User: The target is a 4,5-dioxygenase from Aphanomyces.

Target sequence: MSIANNGGWKEIKFYHAHVYFAEDKVAVAESVHALVGEMWSQLQLGEMRREPFGPHPLGNFQVLVPVVDFSEFARWMSFNRQGLSVLLHPITPNQVDDHNLYSLWVGPSVSNLDMDYLAKLDSVFQKMGMSDDEIVSSLVQFDPKVVEQVRKYL

Starting minibinder: GRRRDDDDDDDRERRKRRLRREFAELLGELQKVIRRIVRLEKEDRDGDEDEEDRQRRIRKLQKELQKLEKKLMKVVKELNE

This is the structural model for those sequences.
């Protein structure tokens, strides 16, 4: 059995970054969130969420990172995360693989992402008959007001 | 003519923006319902009364999920028109 090159990485247009924080690190997370907003004002920056949601077991905030910004953003985050764990995952049609096989971590990983939630979401997209492009586009556009800001990358 | 084509393009773009906004809202609701179903499926069960109530809640959420799936598919079809 040979391992073939999986060319799917060439199709990545966006990453999500999730910056995680425990309850006792909210002030640190607020500082990082503000700094991201200041240094990366062209990127879509999500609200601080102090409660788990989706597959995320901790408070976190999200950043939508176009692939053209990925290298600089990741390097910047490695110096400026202030000890917080950061997930960088591509946005592909496969939610489970994005958070497992394809995930990257800046700092310590978070081991208990809800893979059952992600698998169920994948199953729903398949049941609906959504194309790969429809799935990816949908996950990028979580706030209609932001669509104009990211249109140049689509 | 060309003027009609310009007006049609503006209307089409306005409709697409509205449809994309609707899709994003429905997807967010669908994801919330999925999370609730998964959490209920994982809960530790105590007693028959708690299990019957849990299953009833799961079935209610599954019906809500199905309604959201249908609404999302309708929006997807309209976006592709």

Expert: All structures and changes in binding described here are computed predictions, and none has been checked by measurement.

User: What does p.Val38Leu do to the starting design, our first template?

Expert: It makes a much poorer predicted binder. Val38, on the binder's first helix, nestles against the target's Asp116, Tyr117 and Lys120, but with leucine there the complex cannot be modelled reliably. Leucine reaches farther from the backbone, so it may not fit the available space. The template keeps valine.

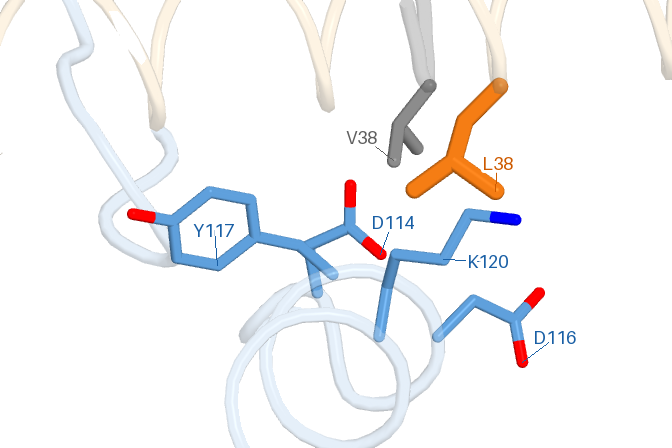
Binder substitution p.Val38Leu near target Asp114, Asp116, Tyr117 and Lys120, with the old side chain gray, the new one orange and target residues blue. Throughout, dashed lines are the polar contacts of just the one model drawn; the discussion ignores those that don't recur across predictions.

User: And p.Val76Ile, on the second helix?

Expert: This variant is a better predicted binder and becomes the template. Valine only grazes the target's Glu134, whereas isoleucine rests against both Glu134 and Met130. The extra carbon probably fills a gap at the edge of the interface, with the methionine offering a suitably nonpolar partner.

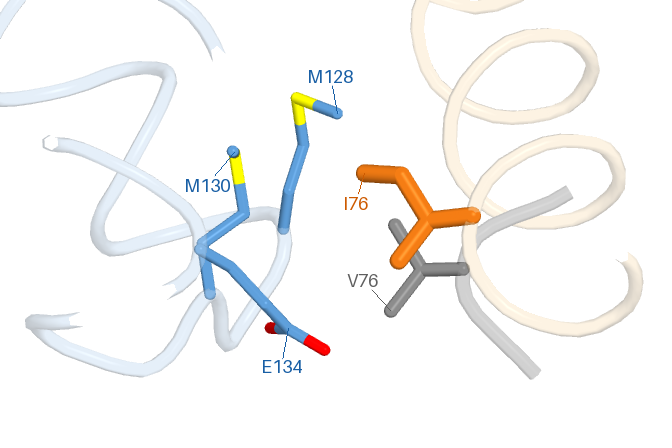
Binder substitution p.Val76Ile beside target Met128, Met130 and Glu134.

User: How does p.Val38Trp fare?

Expert: The result is a much poorer predicted binder, so the template stands. Valine's fit against the target's Asp116, Tyr117 and Lys120 gives way to a complex with no dependable arrangement. As with leucine, crowding is a likely cause, since tryptophan's double ring needs far more room than valine.

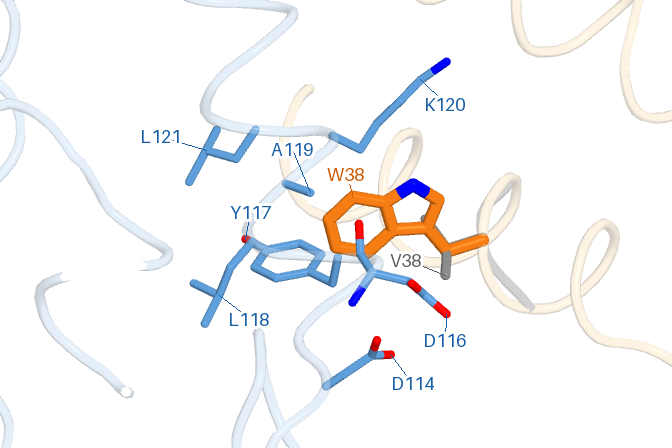
The p.Val38Trp variant laid onto the earlier design's pose, with target Asp114 and Asp116 through Leu121.

User: What about p.Gly28Glu?

Expert: It gives a better predicted binder and is carried forward. Glycine, on the first helix, has no lasting contact with the target. Glutamate forms a salt bridge with the target's Arg49 and lies against Phe53, and the binder's Gln31 and Lys32 now meet that ring too. The gain plausibly comes from engaging this target loop, though replacing flexible glycine may also steady the helix.

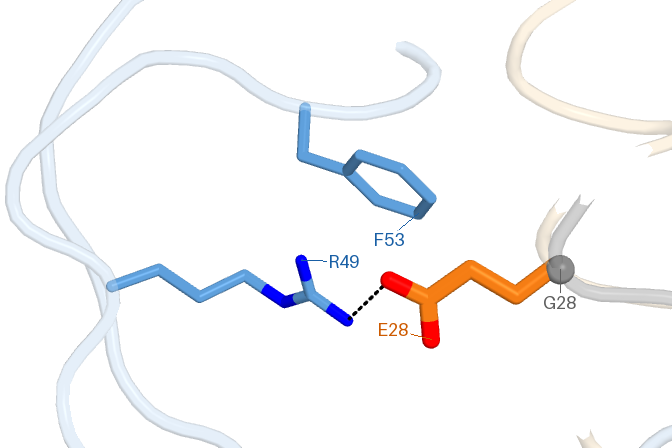
Binder substitution p.Gly28Glu with target Arg49 and Phe53.

User: Does p.Lys42Arg make a difference?

Expert: The variant is about as good a predicted binder as the template, which retains lysine. Either side chain, from the first helix, forms salt bridges with the target's Asp114 and Asp116. Arginine gives up lysine's close packing against Asp116, and the binder's Leu27 loses touch with the target's Ser138. Preserving the positive charge seems to be what counts.

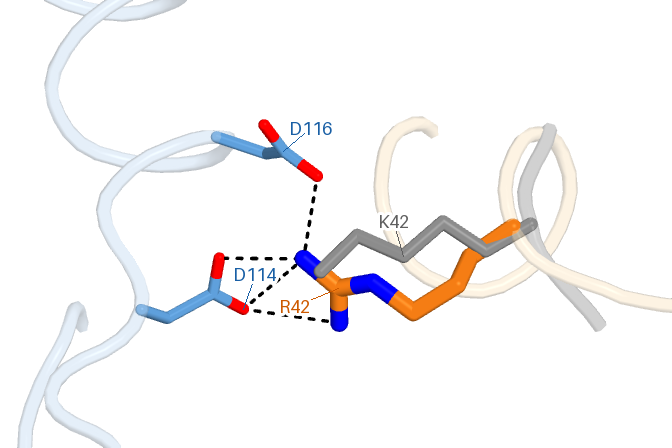
Binder substitution p.Lys42Arg facing target Asp114 and Asp116.

User: What happens with p.Glu28Val?

Expert: That yields a poorer predicted binder, and glutamate stays. Valine loses both the salt bridge to the target's Arg49 and the contact with Phe53, and only brushes Phe142. Elsewhere, the binder's Arg35 parts from the target's Pro52, and the binder's Arg20 sits near the like-charged target Arg151. This suggests that glutamate's charge and reach matter, beyond simply having a side chain here.

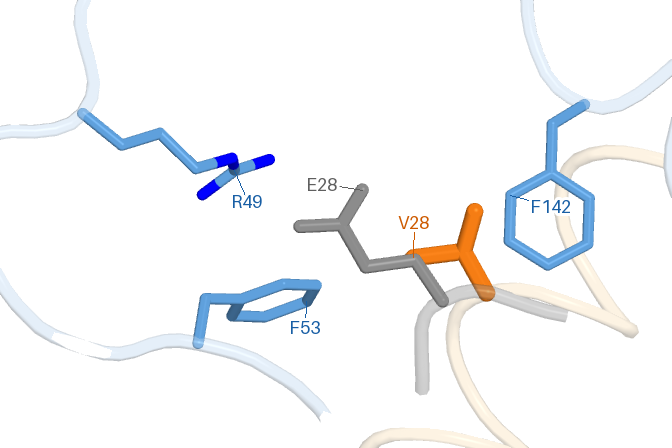
Binder substitution p.Glu28Val with target Arg49, Phe53 and Phe142.

User: How about p.Met73Gln?

Expert: It is an equally good predicted binder, or nearly so, and the template is unchanged. Methionine, on the second helix, leans on the target's Met128. Glutamine, of similar length, keeps that contact and adds a hydrogen bond to the Met128 backbone. The bond may just offset the cost of drawing a polar group out of water.

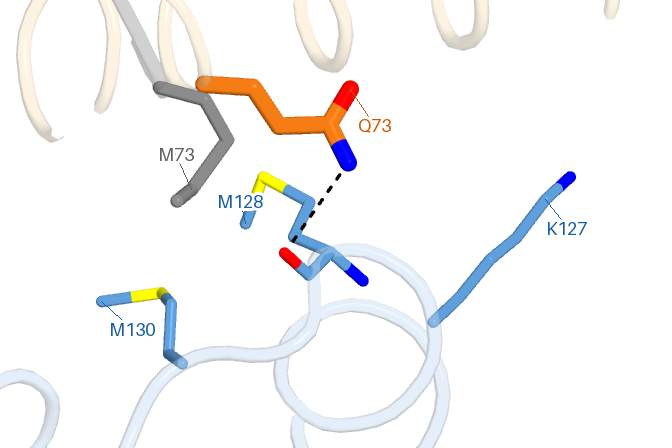
Binder substitution p.Met73Gln near target Lys127, Met128 and Met130.

User: What comes of combining p.Val38Ile/p.Glu69Ala?

Expert: Together they make a much poorer predicted binder, and neither is kept. In the template, Val38 sits against the target's Asp116, Tyr117 and Lys120, while Glu69 on the second helix touches Val124, Lys127 and Met128 and forms a salt bridge with Lys127. The variant has no trustworthy placement on the target. Isoleucine could crowd its site and alanine cannot make the salt bridge, but this trial cannot separate the effects.

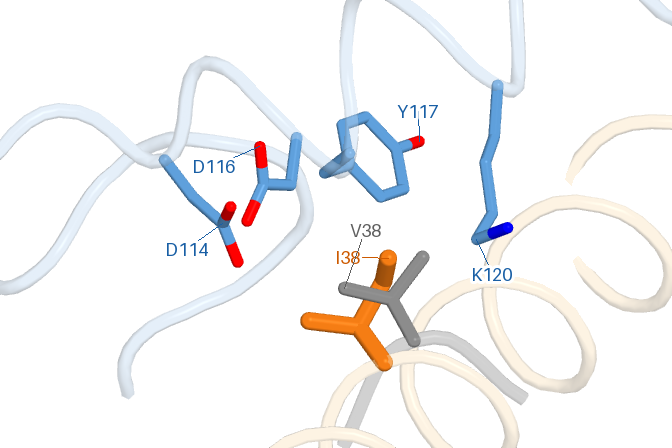
The p.Val38Ile substitution of the pair, with target Asp114, Asp116, Tyr117 and Lys120.

User: And p.Ile34Ala?

Expert: A much poorer predicted binder results, so isoleucine remains. From the first helix, Ile34 fits among the target's Tyr117, Lys120, Leu121 and Val124. With alanine, the prediction no longer settles on a credible complex. A lone methyl group presumably leaves this largely hydrophobic site unfilled, which points to Ile34 as an anchor.

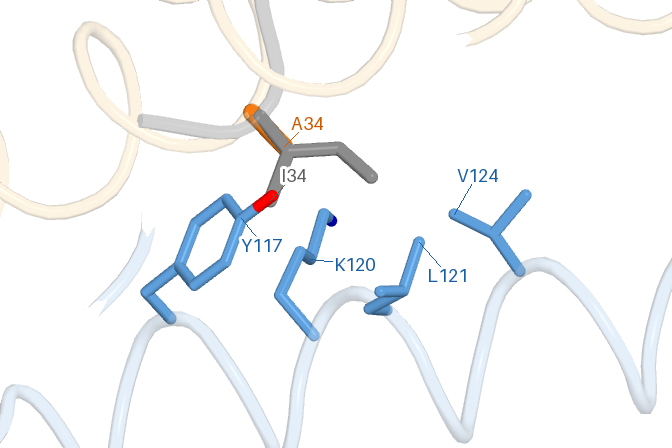
Binder substitution p.Ile34Ala among target Tyr117, Lys120, Leu121 and Val124.

User: What does p.Leu27Phe/p.Leu30Phe do?

Expert: The pair makes a better predicted binder, and both substitutions enter the template. At position 27 of the first helix, phenylalanine keeps leucine's contacts with the target's Phe125 and Ser138 and adds Leu139. At position 30, where leucine meets only the target's Val124, the ring also reaches Leu121, Phe125 and Met128.

The binder's Glu41 gains a salt bridge with the target's Lys120, and the binder's Met73 reaches the target's Met130. Binder Glu69 lies less closely along the target's Lys127 but keeps its salt bridge. The rings probably cover this hydrophobic surface more fully, although neither can be credited alone.

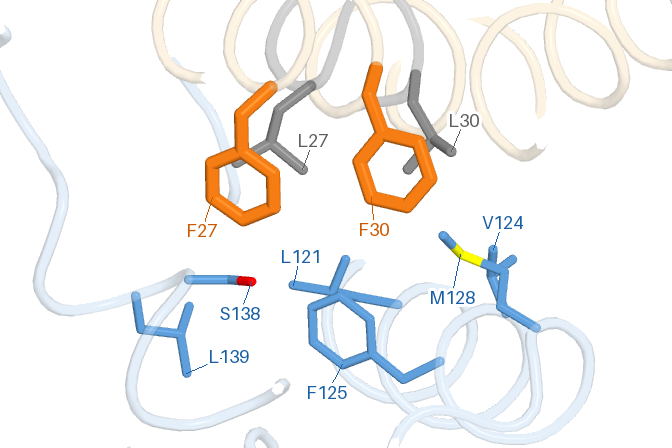
Binder substitutions p.Leu27Phe/p.Leu30Phe with target Leu121, Val124, Phe125, Met128, Ser138 and Leu139.

User: Where does p.Phe23Leu/p.Lys32Arg leave things?

Expert: With a poorer predicted binder, so both are dropped. Phe23, on the first helix, lies against the target's Ser138 and Gln141, which leucine hardly reaches. Arg32 preserves lysine's contact with the target's Phe53 but brings its positive charge close to the target's Arg49. Looser packing, repulsion or both could be responsible.

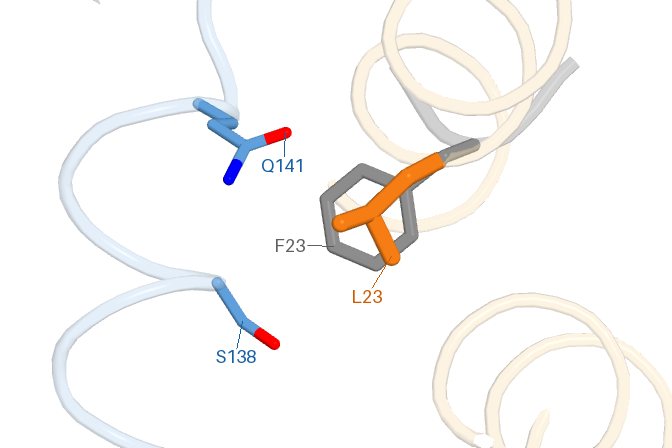
The p.Phe23Leu substitution of the pair, beside target Ser138 and Gln141.

User: What about p.Phe23His?

Expert: This is a comparable predicted binder, and the template keeps phenylalanine. Histidine still rests against the target's Ser138 and Gln141, and it also forms hydrogen bonds with both. A flat ring of either kind appears to suit these polar neighbours, with the new bonds perhaps compensating for a smaller nonpolar surface.

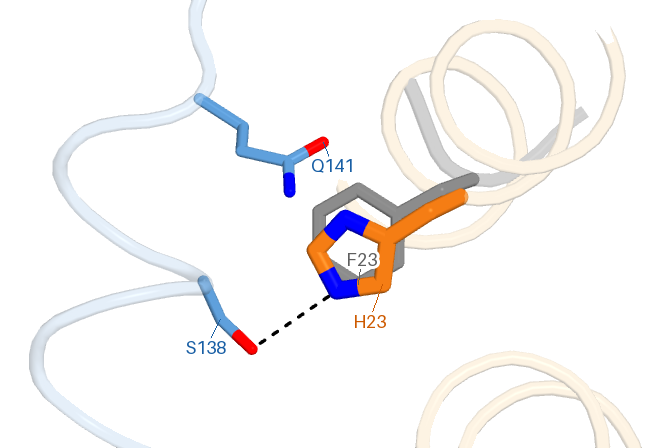
Binder substitution p.Phe23His beside target Ser138 and Gln141.

User: How does p.Val38Arg/p.Glu41Tyr turn out?

Expert: It is a much poorer predicted binder and is set aside. The template has Val38 tucked against the target's Asp116, Tyr117 and Lys120, and Glu41 paired with Lys120, whereas the variant's position on the target is too uncertain to read contacts from. Arginine adds bulk and a positive charge near that lysine, while tyrosine removes the lysine's acidic partner. Crowding would agree with the other trials at position 38, but either substitution could contribute.

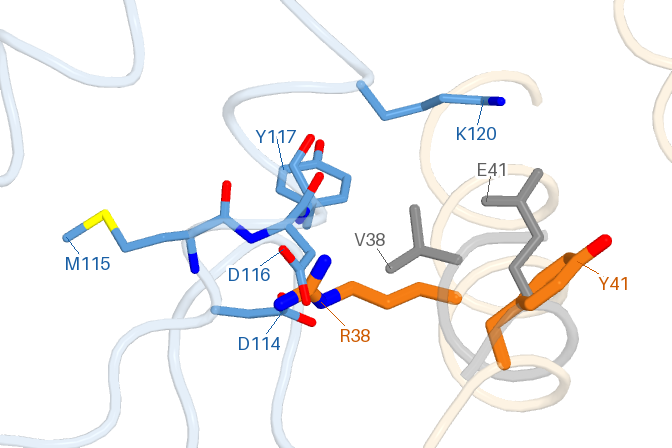
The p.Val38Arg/p.Glu41Tyr variant laid onto the earlier design's pose, with target Asp114, Met115, Asp116, Tyr117 and Lys120.

User: And p.Phe23Thr/p.Glu69Trp?

Expert: These give a much poorer predicted binder, leaving the template as it is. Threonine loses phenylalanine's contact with the target's Ser138 and only skims Gln141. Tryptophan lies against the target's Met128 and Met130, giving up glutamate's contact with Val124 and its salt bridge to Lys127.

The binder's Leu65 and Gln66 now touch the target's Val124 and Met128, respectively. However, binder Met73 loses both target methionines, and binder Val38 loses the target's Tyr117. The bulky ring may shift how the helices sit, though the smaller residue at position 23 could share the blame.

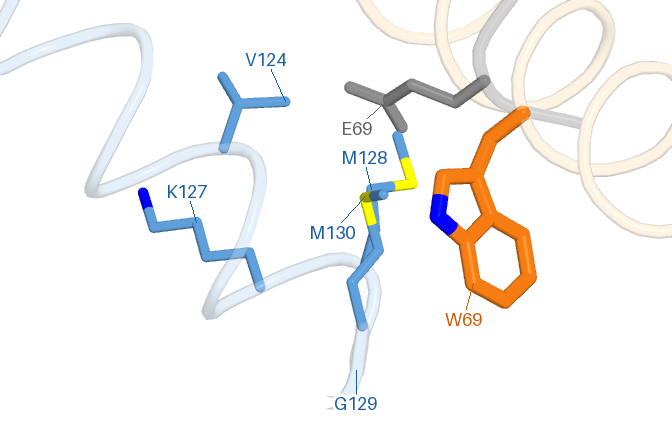
The p.Glu69Trp substitution of the pair, with target Val124, Lys127, Met128, Gly129 and Met130.

User: What is the effect of p.Phe27Asn?

Expert: The design becomes a much poorer predicted binder, so Phe27 is retained. Its ring lies against the target's Phe125, Ser138 and Leu139, while asparagine makes no consistent contact. The binder's Phe23 picks up the target's Phe142, apparently without making up the loss. A short polar side chain seems ill suited to this mostly nonpolar patch.

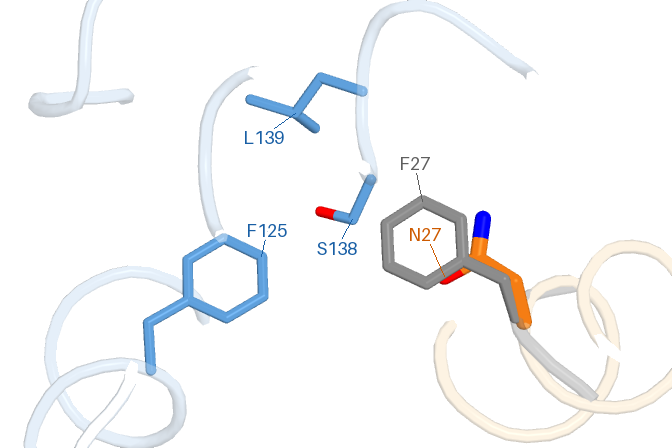
Binder substitution p.Phe27Asn with target Phe125, Ser138 and Leu139.

User: How does p.Lys42Arg behave in the current template?

Expert: Again it is a similar predicted binder, and lysine stays. Arginine maintains the salt bridges to the target's Asp114 and Asp116 without lysine's snug contact against Asp116. This acidic spot appears to accept either positive residue.

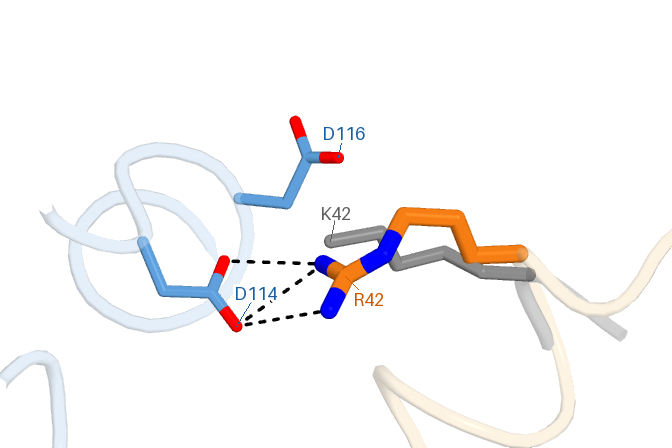
Binder substitution p.Lys42Arg in this template, with target Asp114 and Asp116.

User: What about p.Asn80Lys?

Expert: It is neither a better nor a poorer predicted binder to any clear degree, and it is not adopted. Asparagine, near the end of the second helix, makes only glancing contact with the target's Glu134. Lysine lies against that glutamate and forms a salt bridge with it. Such a pair at the rim may add little because water competes for both charges.

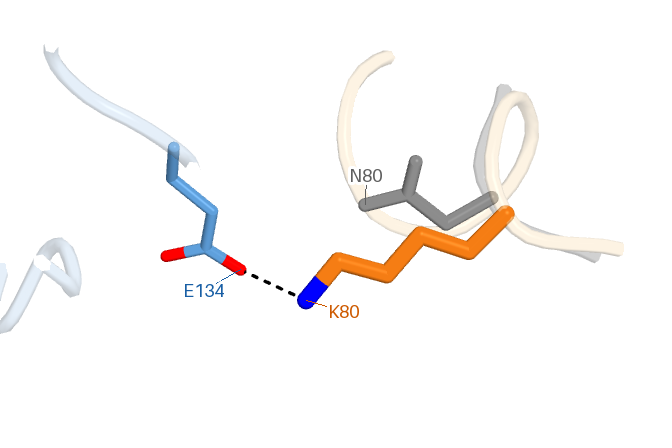
Binder substitution p.Asn80Lys with target Glu134.

User: Does p.Asp5Pro change anything?

Expert: The variant is much the same as a predicted binder, so aspartate is kept. Neither residue makes sustained contact with the target. Proline can disrupt a helix, but this close to the start of the first helix any distortion probably spares the interface.

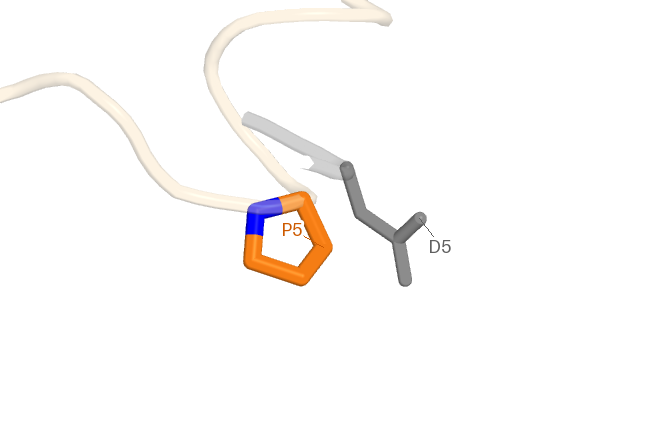
Binder substitution p.Asp5Pro, with no target residue close enough to be drawn.

User: And p.Leu72Ile?

Expert: This makes an equivalent predicted binder, and leucine remains. On the second helix, leucine just brushes the target's Met128, while isoleucine sits more firmly against it. The two are alike in size and hydrophobicity, so the difference is probably too small to matter.

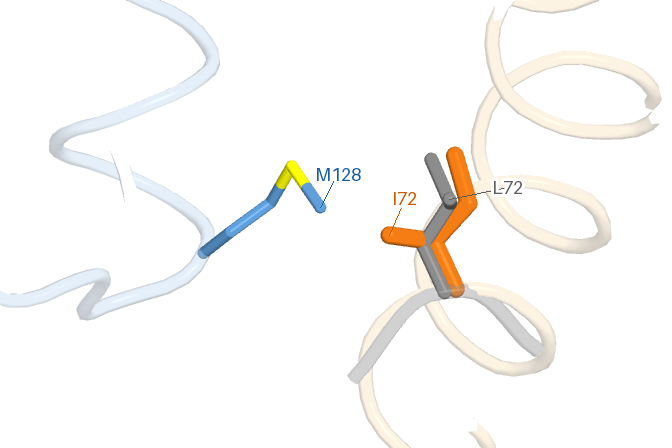
Binder substitution p.Leu72Ile next to target Met128.

User: Which design is best overall, and what does this target want from a binder?

Expert: The best carries p.Leu27Phe/p.Gly28Glu/p.Leu30Phe/p.Val76Ile. It is a much better predicted binder than the starting design, and its interface is modelled with confidence.

Final sequence: GRRRDDDDDDDRERRKRRLRREFAELFEEFQKVIRRIVRLEKEDRDGDEDEEDRQRRIRKLQKELQKLEKKLMKVIKELNE

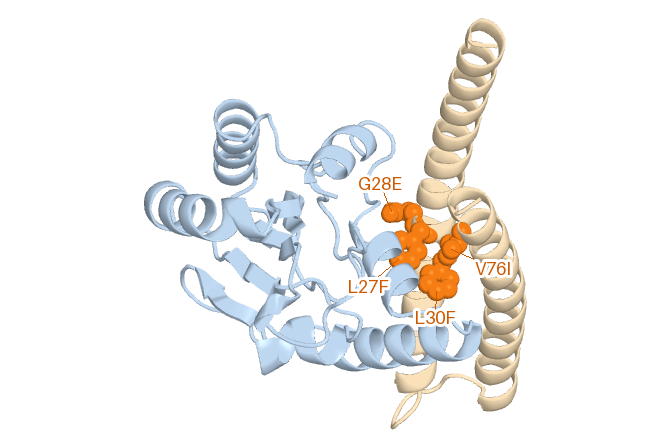
The whole final complex, with the target pale blue, the binder pale orange and the side chains that differ from the start as orange spheres.

The predictions favor a hydrophobic stripe along the binder's first helix, with side chains sized to each site. Phe27 and Phe30 together cover the target surface around Leu121, Val124, Phe125, Met128 and Leu139. Ile34 fills the neighbouring site, and compact Val38 fits against the target's Asp116, Tyr117 and Lys120. Binder position 23 does well with a ring, phenylalanine or histidine, and on the second helix isoleucine is preferred to valine at 76.

Around that stripe, they favor complementary charges: glutamate at binder position 28 for the target's Arg49, and lysine or arginine at 42 for the target's Asp114 and Asp116. The binder's Glu41 and Glu69, facing the target's Lys120 and Lys127, look worth keeping, though neither is tested alone. The substitutions tried at binder positions 5, 72, 73 and 80 make little predicted difference.

The changes to avoid, by these predictions, are enlarging the binder's Val38, shrinking Ile34, putting a small polar residue at 27 and trading the glutamate at 28 for a short nonpolar side chain.